# An antibody Fv against a YafQ family toxin

## The starting interface

The target is a YafQ family toxin from a type II toxin-antitoxin system of Gammaproteobacteria. Predicted structures underlie every binding outcome here, so structures and outcomes alike are computed, not measured.

Target sequence: MRRSCSRTSAYDVPAGRTHRFKKDVALARRRGKDLSKLRHILERLIAEEPLSDRHRDHPLIGDDVGRSECRVEPDWLLLYKLEGEDIIFERTGPHADLFR

Starting design: VH: QVQLTESGPGLVAPSQSLSITCTVSGFSGWLYFDHWVRQPPGKGLEWLVVIEFDDYTSYNSALKSRLSISKDNSKSQVFLKMNSLQTDDTAMYYCARETKKTYWGQGTTLTVSS VL: DIELTQSPATLSVTPGDSVSLSCRASQSIDEDLHWYQQKSHESPRLLIKYADELESGIPSRFSGSGSGTDFTLSINSVETEDFGMYFCQQSRGSPRTFGGGTKLEIK

The two are predicted to dock like this:
Amino acid sequence: MRRSCSRTSAYDVPAGRTHRFKKDVALARRRGKDLSKLRHILERLIAEEPLSDRHRDHPLIGDDVGRSECRVEPDWLLLYKLEGEDIIFERTGPHADLFR
Amino acid sequence: QVQLTESGPGLVAPSQSLSITCTVSGFSGWLYFDHWVRQPPGKGLEWLVVIEFDDYTSYNSALKSRLSISKDNSKSQVFLKMNSLQTDDTAMYYCARETKKTYWGQGTTLTVSS
Amino acid sequence: DIELTQSPATLSVTPGDSVSLSCRASQSIDEDLHWYQQKSHESPRLLIKYADELESGIPSRFSGSGSGTDFTLSINSVETEDFGMYFCQQSRGSPRTFGGGTKLEIK
């Protein structure tokens, strides 16, 4: 079931986060990142609301097929995956950390 | 329906401590920040403290030495403690949960008077 | 701390007028500026987040603009329910801070 085609709902989709995502968040905070910006993006994704163009939300290809990427800020990325009716937040951080 | 309810002592004497509880109902999940904000009578809003979804806390710099925030997730409660109260701490105290929507309690009045 | 200066302190208008409320930050806060409405004896209500993003359930006559240090809340065709206090708040710096408020009152 694709999100863009199958759901307009009064309910937010179920959302999870990986252990790696939690570690990435702790690192982002140590690097001085504002987690309210991250929370805002996560909420829009959970609610299936479009992100503005500056966040460049898009599916990934190749070895990362099935995942999507968007920008919280320049060089602060969010990787997530849509699995059925769930959204899973997998990674966040600078490009170099996420795509080594 | 998400509801936040503050409960506190109402009236306290100077130099004593404040403890206010925010009880949250109708909410599930982890993706939120909890805030305390106060408003002295007839005056504007003053942010006091946040606890973020990774349990990081950040305090109003002028009040940091007197404030603490904690929470009990099993009871869906958030706590504000403020020490060394003075009369200018008299205010309406609000809790707020910052999510996709920001939910506010109705506030609880604290009067600091001898 | 980052200081937010709101102007004017009071704005008297007739329903149907369009108005703009100003908030100026003492240093750049990028777009991390939020607008609240507070009616008498009520809790604050979030209207606009991140300078220009309308909160869910808020009428489209409200809009926000600005970045850096200068921000504006606009109300197109004020309705009688819109009278009250308006506060800006920044979330770029720690601590977060509120402006002093603008009172929107009926002329």
């Amino acid at each position: 079931m694709r999100r863009s085609c199958s759901r307009t709902s009064a309910y937010d989709v179920p959302a999870g986060r990986t252990h790696r995502f939690k570690k990435d968040v702790a690192l982002a905070r140590r690097r001085g990142k504002d987690l309210s910006k991250l929370r805002h993006i996560l909420e829009r994704l959970i609610a299936e609301e479009p992100l503005s163009d500056r966040h460049r939300d898009h599916p990934l290809i190749g070895d990362d097929v099935g995942r999507s990427e968007c920008r919280v800020e320049p060089d602060w990325l969010l990787l997530y995956k849509l699995e059925g009716e769930d959204i899973i937040f997998e990674r966040t951080g600078p490009h170099a950390d996420l795509f080594r | 329906q998400v509801q936040l309810t503050e409960s506190g002592p109402g009236l306290v004497a100077p130099s004593q401590s404040l403890s206010i509880t925010c009880t949250v109902s109708g909410f599930s999940g982890w993706l939120y920040f909890d805030h305390w904000v106060r408003q002295p009578p007839g005056k504007g809003l003053e942010w006091l403290v946040v606890i973020e979804f990774d349990d990081y806390t950040s305090y109003n710099s002028a009040l940091k030495s007197r404030l603490s925030i904690s929470k009990d997730n099993s009871k869906s409660q958030v706590f504000l403690k403020m020490n060394s109260l003075q009369t200018d701490d008299t205010a309406m105290y609000y809790c707020a949960r910052e999510t996709k929507k920001t939910y506010w309690g109705q506030g609880t009045t604290l009067t600091v008077s001898s | 701390d980052i200081e937010l200066t709101q102007s004017p302190a009071t704005l008297s208008v007739t329903p149907g007028d369009s108005v703009s409320l100003s908030c100026r930050a003492s240093q750049s806060i990028d777009e991390d500026l939020h607008w609240y409405q507070q009616k008498s004896h009520e809790s604050p209500r979030l209207l606009i987040k991140y300078a220009d993003e309308l909160e869910s359930g808020i009428p489209s006559r409200f809009s926000g603009s600005g970045s850096g240090t200068d921000f504006t809340l606009s109300i197109n065709s004020v309705e009688t329910e819109d009278f009250g206090m308006y506060f800006c708040q920044q979330s770029r710096g720690s601590p977060r801070t509120f402006g002093g408020g603008t009172k929107l009152e009926i002329k």

Binder residues carry the prefix H: (heavy chain) or L: (light chain), and target residues carry none. Numbering is sequential along each chain and follows no antibody scheme.

The Fv sits mainly on the target helix containing L35, R39 and E43. In CDR-H1, H:L31 and H:F33 lie along this helix, while H:W30 reaches the strand residues R17 and F89. CDR-H2 gathers around R29, which forms salt bridges with H:E52 and H:D54. CDR-H3 pairs H:E98 with R39 and H:K100 with E49, and the light chain meets S36, K37, H40 and R54. Each variant is built on, and compared with, the best design so far, called the incumbent.

## CDR-H1, CDR-H2 and the light-chain edge

Predicted binding after H:L31I/L:D32R is greatly reduced, and the starting design stays. Originally, H:L31 packs against R39, L42 and E43, while L:D32 lies near D34 and forms a salt bridge with K37. The variant cannot be placed with confidence. Arginine may repel K37 where aspartate attracted it, but the two mutations are not separated.

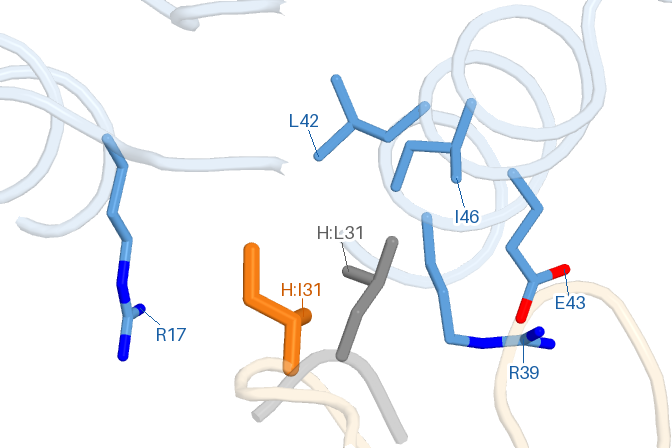
H:L31I, overlaid on the earlier pose near R39, L42 and E43, with the old side chain gray, the new one orange and target residues blue. The close-ups each come from a single predicted structure, whose polar contacts are dashed; the text counts only contacts that most of the models share.

Grafting H:Y56H onto the incumbent is predicted to tighten its grip greatly, and the mutation is carried forward. Both rings rest against R29, and H:F53 gains packing with L38. The smaller imidazole may let CDR-H2 settle closer to the helix, although the contacts barely explain so large a gain.

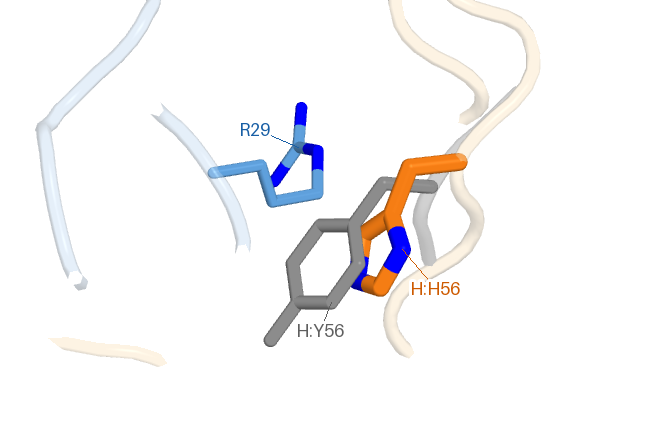
H:Y56H beside R29.

Predicted affinity for the H:F27M/H:F53D variant stays about the same, so neither mutation is kept. H:F27 only brushes Y11, and methionine makes no lasting contact. H:D53 trades the phenyl ring's packing on L35, L38 and R39 for a salt bridge with R29. The pose shifts, moving H:W30 from F89 toward F21 and V25, and H:L31 from L42 and E43 toward L35. The new contacts appear to offset those lost.

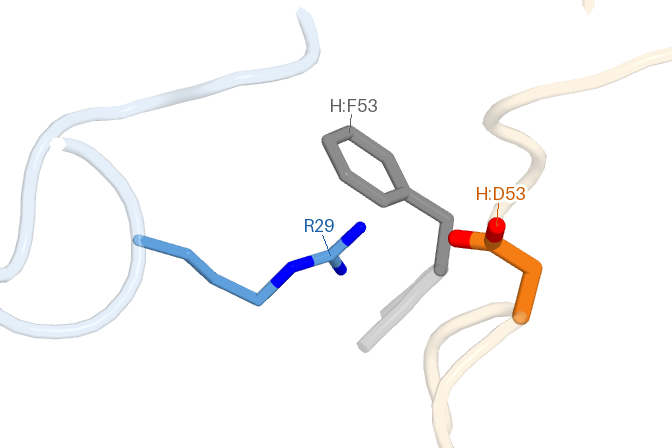
H:F53D and R29, with the old binder overlaid on the new pose.

With H:G29H, binding is expected to decrease, and the incumbent stands. Glycine at this CDR-H1 position has no stable target contact, and histidine merely grazes A15 and I46. In this setting, the added bulk seems to find no useful partner.

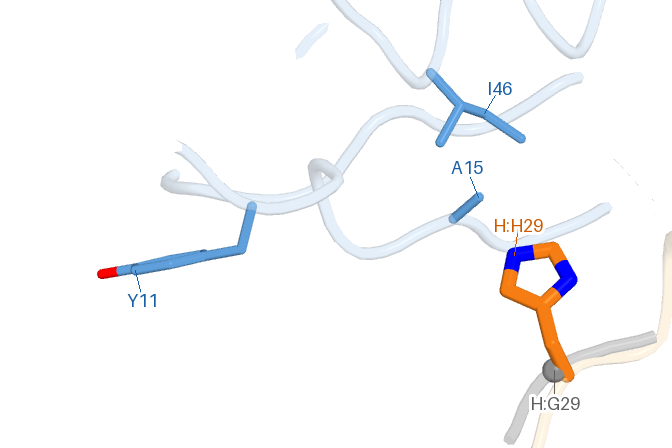
H:G29H near Y11, A15 and I46.

## The central helix and the loop residues D12 and E49

Modelled binding after H:L31V/H:F33Q/H:H56D is much weaker, and the variant is dropped. H:V31 touches L42 and I46, losing leucine's contacts with R39 and E43. H:Q33 hydrogen-bonds to S36 and R39 but lacks the ring's packing on L35. H:D56 still lies against R29, yet H:E52 switches its salt bridge from R29 to R39, and H:K100 loses its backbone hydrogen bond to E43. The new polar contacts apparently fail to repay this rearrangement.

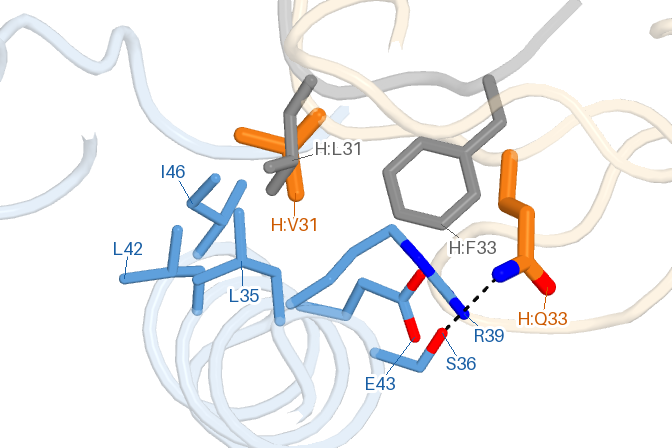
H:L31V and H:F33Q along L35, S36, R39, L42, E43 and I46.

Adding H:H56V/H:K100E is predicted to loosen the grip severely, so the incumbent remains. No reliable pose emerges. The mutations remove the ring beside R29 and reverse the charge of a lysine that packs on E43 and pairs with E49. Repulsion from those glutamates is plausible, although H:H56V may also contribute.

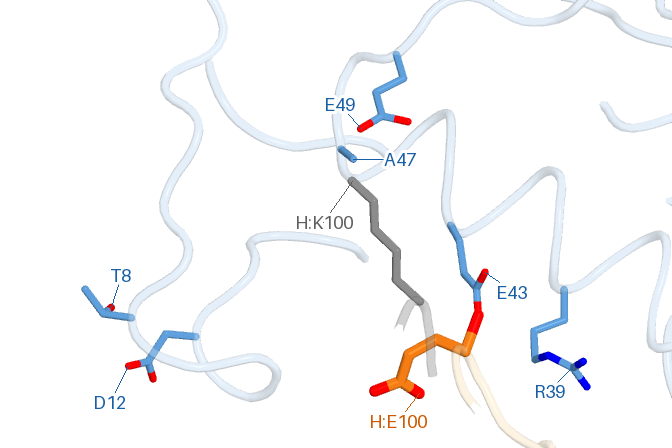
H:K100E near E43, A47 and E49.

Predicted affinity for H:L31V/H:K100L goes up, and this variant becomes the incumbent. H:V31 keeps leucine's contacts with R39, L42 and E43 and adds I46, while H:F53 gains L42. H:L100 gives up the E49 salt bridge but retains both the packing and the backbone hydrogen bond at E43. Closer nonpolar contact along the helix may outweigh the lost ion pair, though neither mutation can be credited alone.

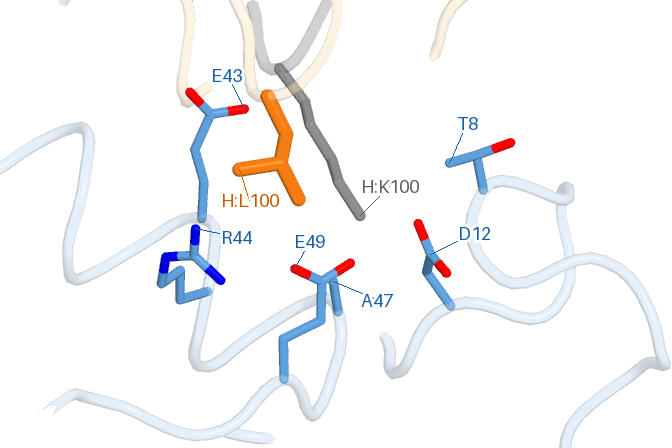
H:K100L near E43, R44, A47 and E49.

Once H:G29H/H:T99S/L:E31S is introduced, binding is expected to increase, and all three mutations are carried forward. H:H29 now hydrogen-bonds to D12 and packs against D12 and I46, while H:W30 gains a hydrogen bond to the A15 backbone. H:S99, like threonine, only skims R39 and E43, and neither L:E31 nor L:S31 holds a target contact. Since H:G29H alone weakened predicted binding earlier, its value probably depends on its companions or on the recently adopted H:L31V/H:K100L.

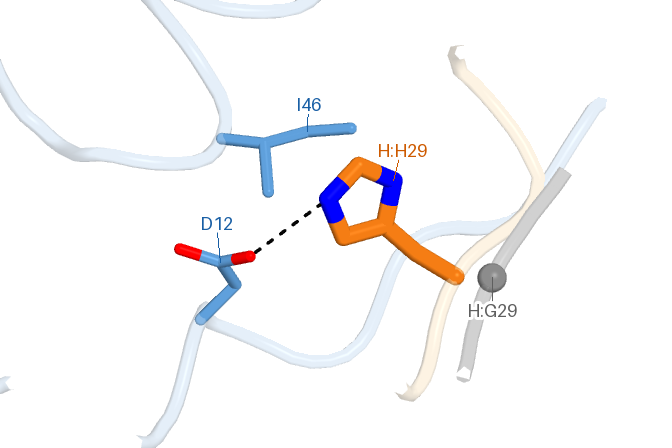
H:G29H with D12 and I46.

## The aromatic positions and their neighbors

Computed binding after H:F53W/H:H56F is sharply reduced, and neither mutation is kept. H:W53 preserves packing on L38, R39 and L42 but loses the backbone hydrogen bond that H:F53 makes to R17. H:F56 still meets R29. Although L:Y50 gains packing on H40, H:H29 leaves D12 and H:D54 leaves V25, suggesting that the larger rings disturb neighboring contacts.

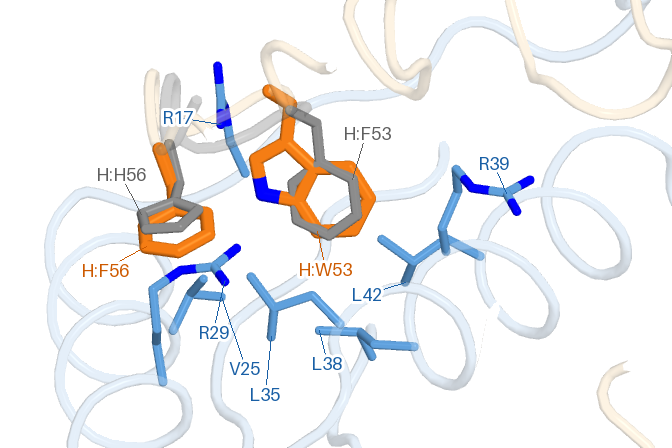
H:F53W/H:H56F among R17, V25, R29, L38, R39 and L42.

Grafting on H:W30Y/H:F53I is predicted to weaken the grip greatly, leaving the incumbent in place. H:W30 packs against R17, F21, L42 and F89. Tyrosine instead lies along A15, G16 and R17, with its hydrogen bond going to the backbone of G16 rather than A15. H:I53 makes only glancing contact with R17, L38 and L42. Reduced hydrophobic packing is a likely cause.

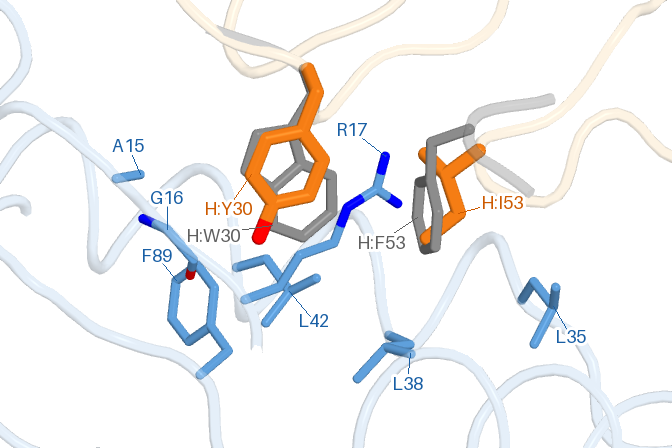
H:W30Y/H:F53I near A15, G16, R17, L38, L42 and F89.

Predicted affinity for H:H56F/H:S58G/L:D32K falls steeply, and the variant is set aside. The pose shifts, H:F56 loses R29, and H:H29 loses D12. Position H:58 has no stable contact before or after. Like-charge approaches of L:D32 to D34 and L:R96 to R39 disappear, but L:K32 finds no partner, and the relief seems too small to compensate.

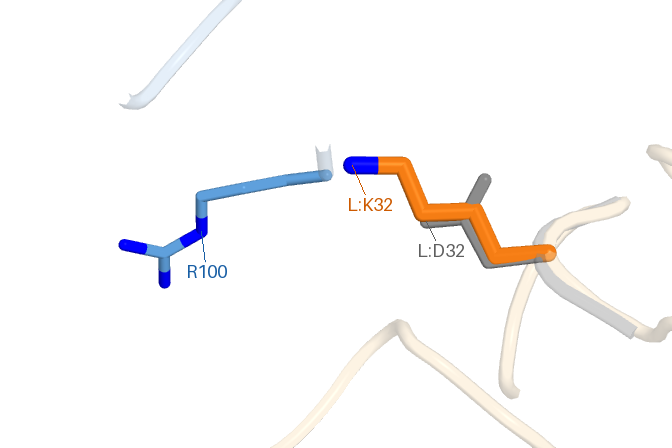
L:D32K and target R100, with the old binder overlaid on the new pose.

With H:F53W/H:H56E, binding is expected to fall far below that of the incumbent, which is retained. Both the phenyl ring on L38, R39 and L42 and the imidazole on R29 are replaced, and the resulting pose is too uncertain to interpret. Glutamate might seem a natural partner for R29, but H:E52 and H:D54 already supply negative charge there.

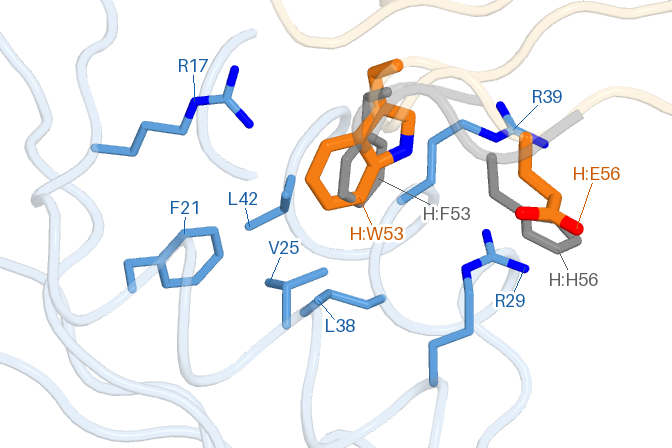
H:F53W/H:H56E near R17, R29, L38, R39 and L42.

Predicted binding after H:S28N/H:F33Y/H:F53Y is much poorer, so the incumbent holds. H:S28 has no persistent contact, whereas the two phenylalanines together cover L35, S36, L38, R39 and L42. The variant lacks a dependable pose. Added hydroxyls could be costly to bury against this helix, but no new contacts are available to confirm that.

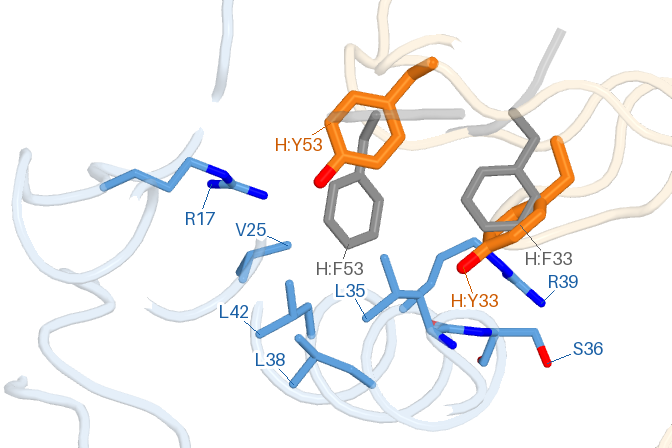
H:F33Y and H:F53Y near L35, S36, L38, R39 and L42.

Placing H:W30F on the incumbent is predicted to loosen its grip, and tryptophan is kept. Phenylalanine maintains packing on R17, F21, L42 and F89 and adds G16, but the hydrogen bond to the A15 backbone is lost. This single mutation suggests that the indole contributes both its broad surface and its NH donor.

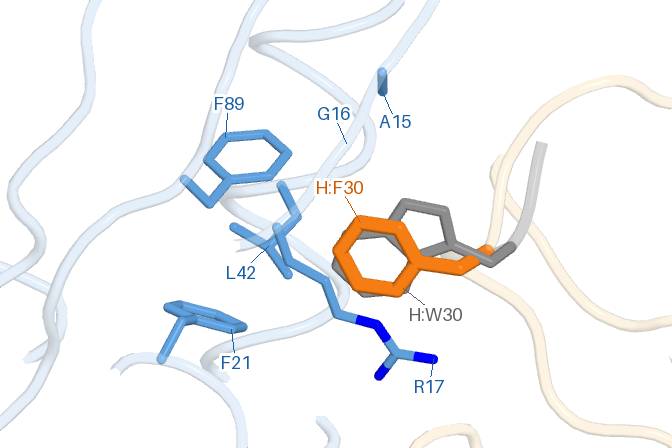
H:W30F among A15, G16, R17, F21, L42 and F89.

Predicted affinity for H:Y32W/H:F53Y/H:E98S drops heavily, and none of the three is adopted. In the incumbent, H:Y32 lightly touches R39, H:F53 packs on it, and H:E98 forms a salt bridge with it. The variant has no trustworthy pose. Losing that charge partner while enlarging two nearby rings could disrupt the fit around R39.

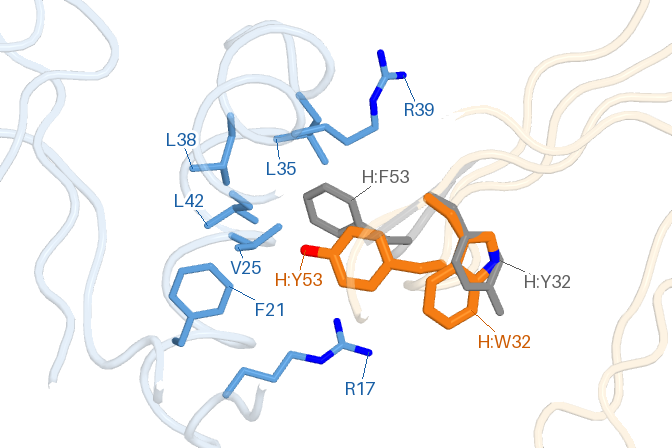
H:F53Y and H:Y32W, overlaid on the earlier pose near R17, L35, L38, R39 and L42.

Once H:S28D/H:F53I is introduced, binding is expected to stay roughly level, and the incumbent is unchanged. H:D28 brings a like charge close to D12, where serine made no contact. H:I53 keeps the backbone hydrogen bond to R17 but loses packing on L38, R39 and L42. The contacts do not explain why this costs so little. The result does suggest that H:W30Y contributed to the loss with H:W30Y/H:F53I.

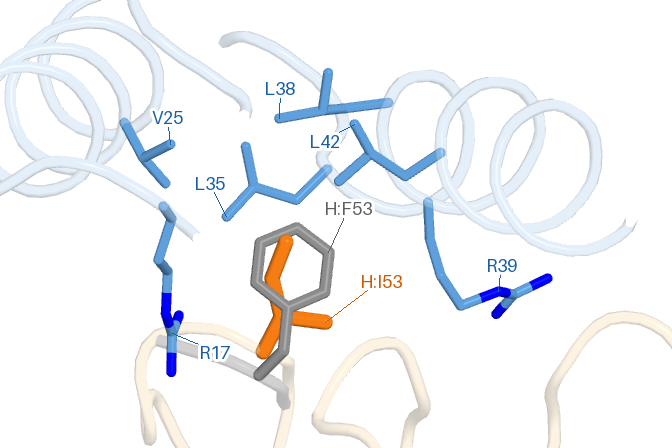
H:F53I near R17, L38, R39 and L42.

## The resulting interface

The best design overall carries H:G29H/H:L31V/H:Y56H/H:T99S/H:K100L/L:E31S. It is predicted to bind far better than the starting design, with a confidently modelled interface.

Final design: VH: QVQLTESGPGLVAPSQSLSITCTVSGFSHWVYFDHWVRQPPGKGLEWLVVIEFDDHTSYNSALKSRLSISKDNSKSQVFLKMNSLQTDDTAMYYCARESLKTYWGQGTTLTVSS VL: DIELTQSPATLSVTPGDSVSLSCRASQSIDSDLHWYQQKSHESPRLLIKYADELESGIPSRFSGSGSGTDFTLSINSVETEDFGMYFCQQSRGSPRTFGGGTKLEIK

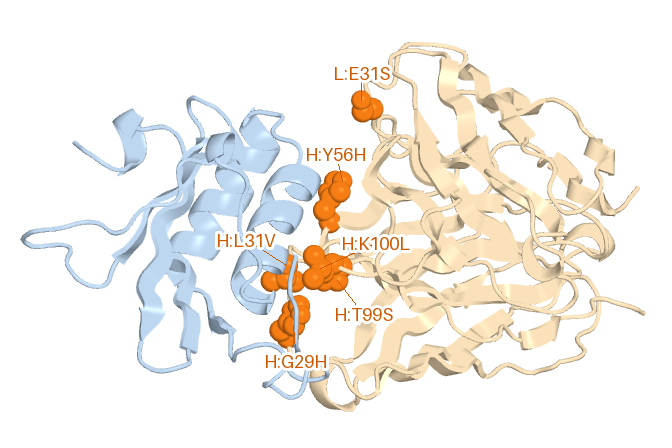
The final complex, with the target pale blue, the binder pale orange and side chains that differ from the start shown as orange spheres.

The predictions favor a heavy chain that covers the L35–I46 helix with nonpolar side chains and supplies acidic partners for the target's arginines. H:V31, H:F33 and H:L100 line that helix, H:E98 pairs with R39, and H:E52 and H:D54 pair with R29. The clearest single-position preferences are histidine over tyrosine at H:56, beside R29, and tryptophan over phenylalanine at H:30, reaching A15, F21, L42 and F89. Histidine at H:29 appears useful only when it can engage D12. Position H:53 favors phenylalanine but accepts aspartate or isoleucine in some combinations.

The predictions disfavor tyrosine or tryptophan at H:53, replacement of H:H56, H:F33 or H:E98, an acid at H:100, and a positive charge at L:32. These cautions all come from combined mutations, so individual blame remains uncertain.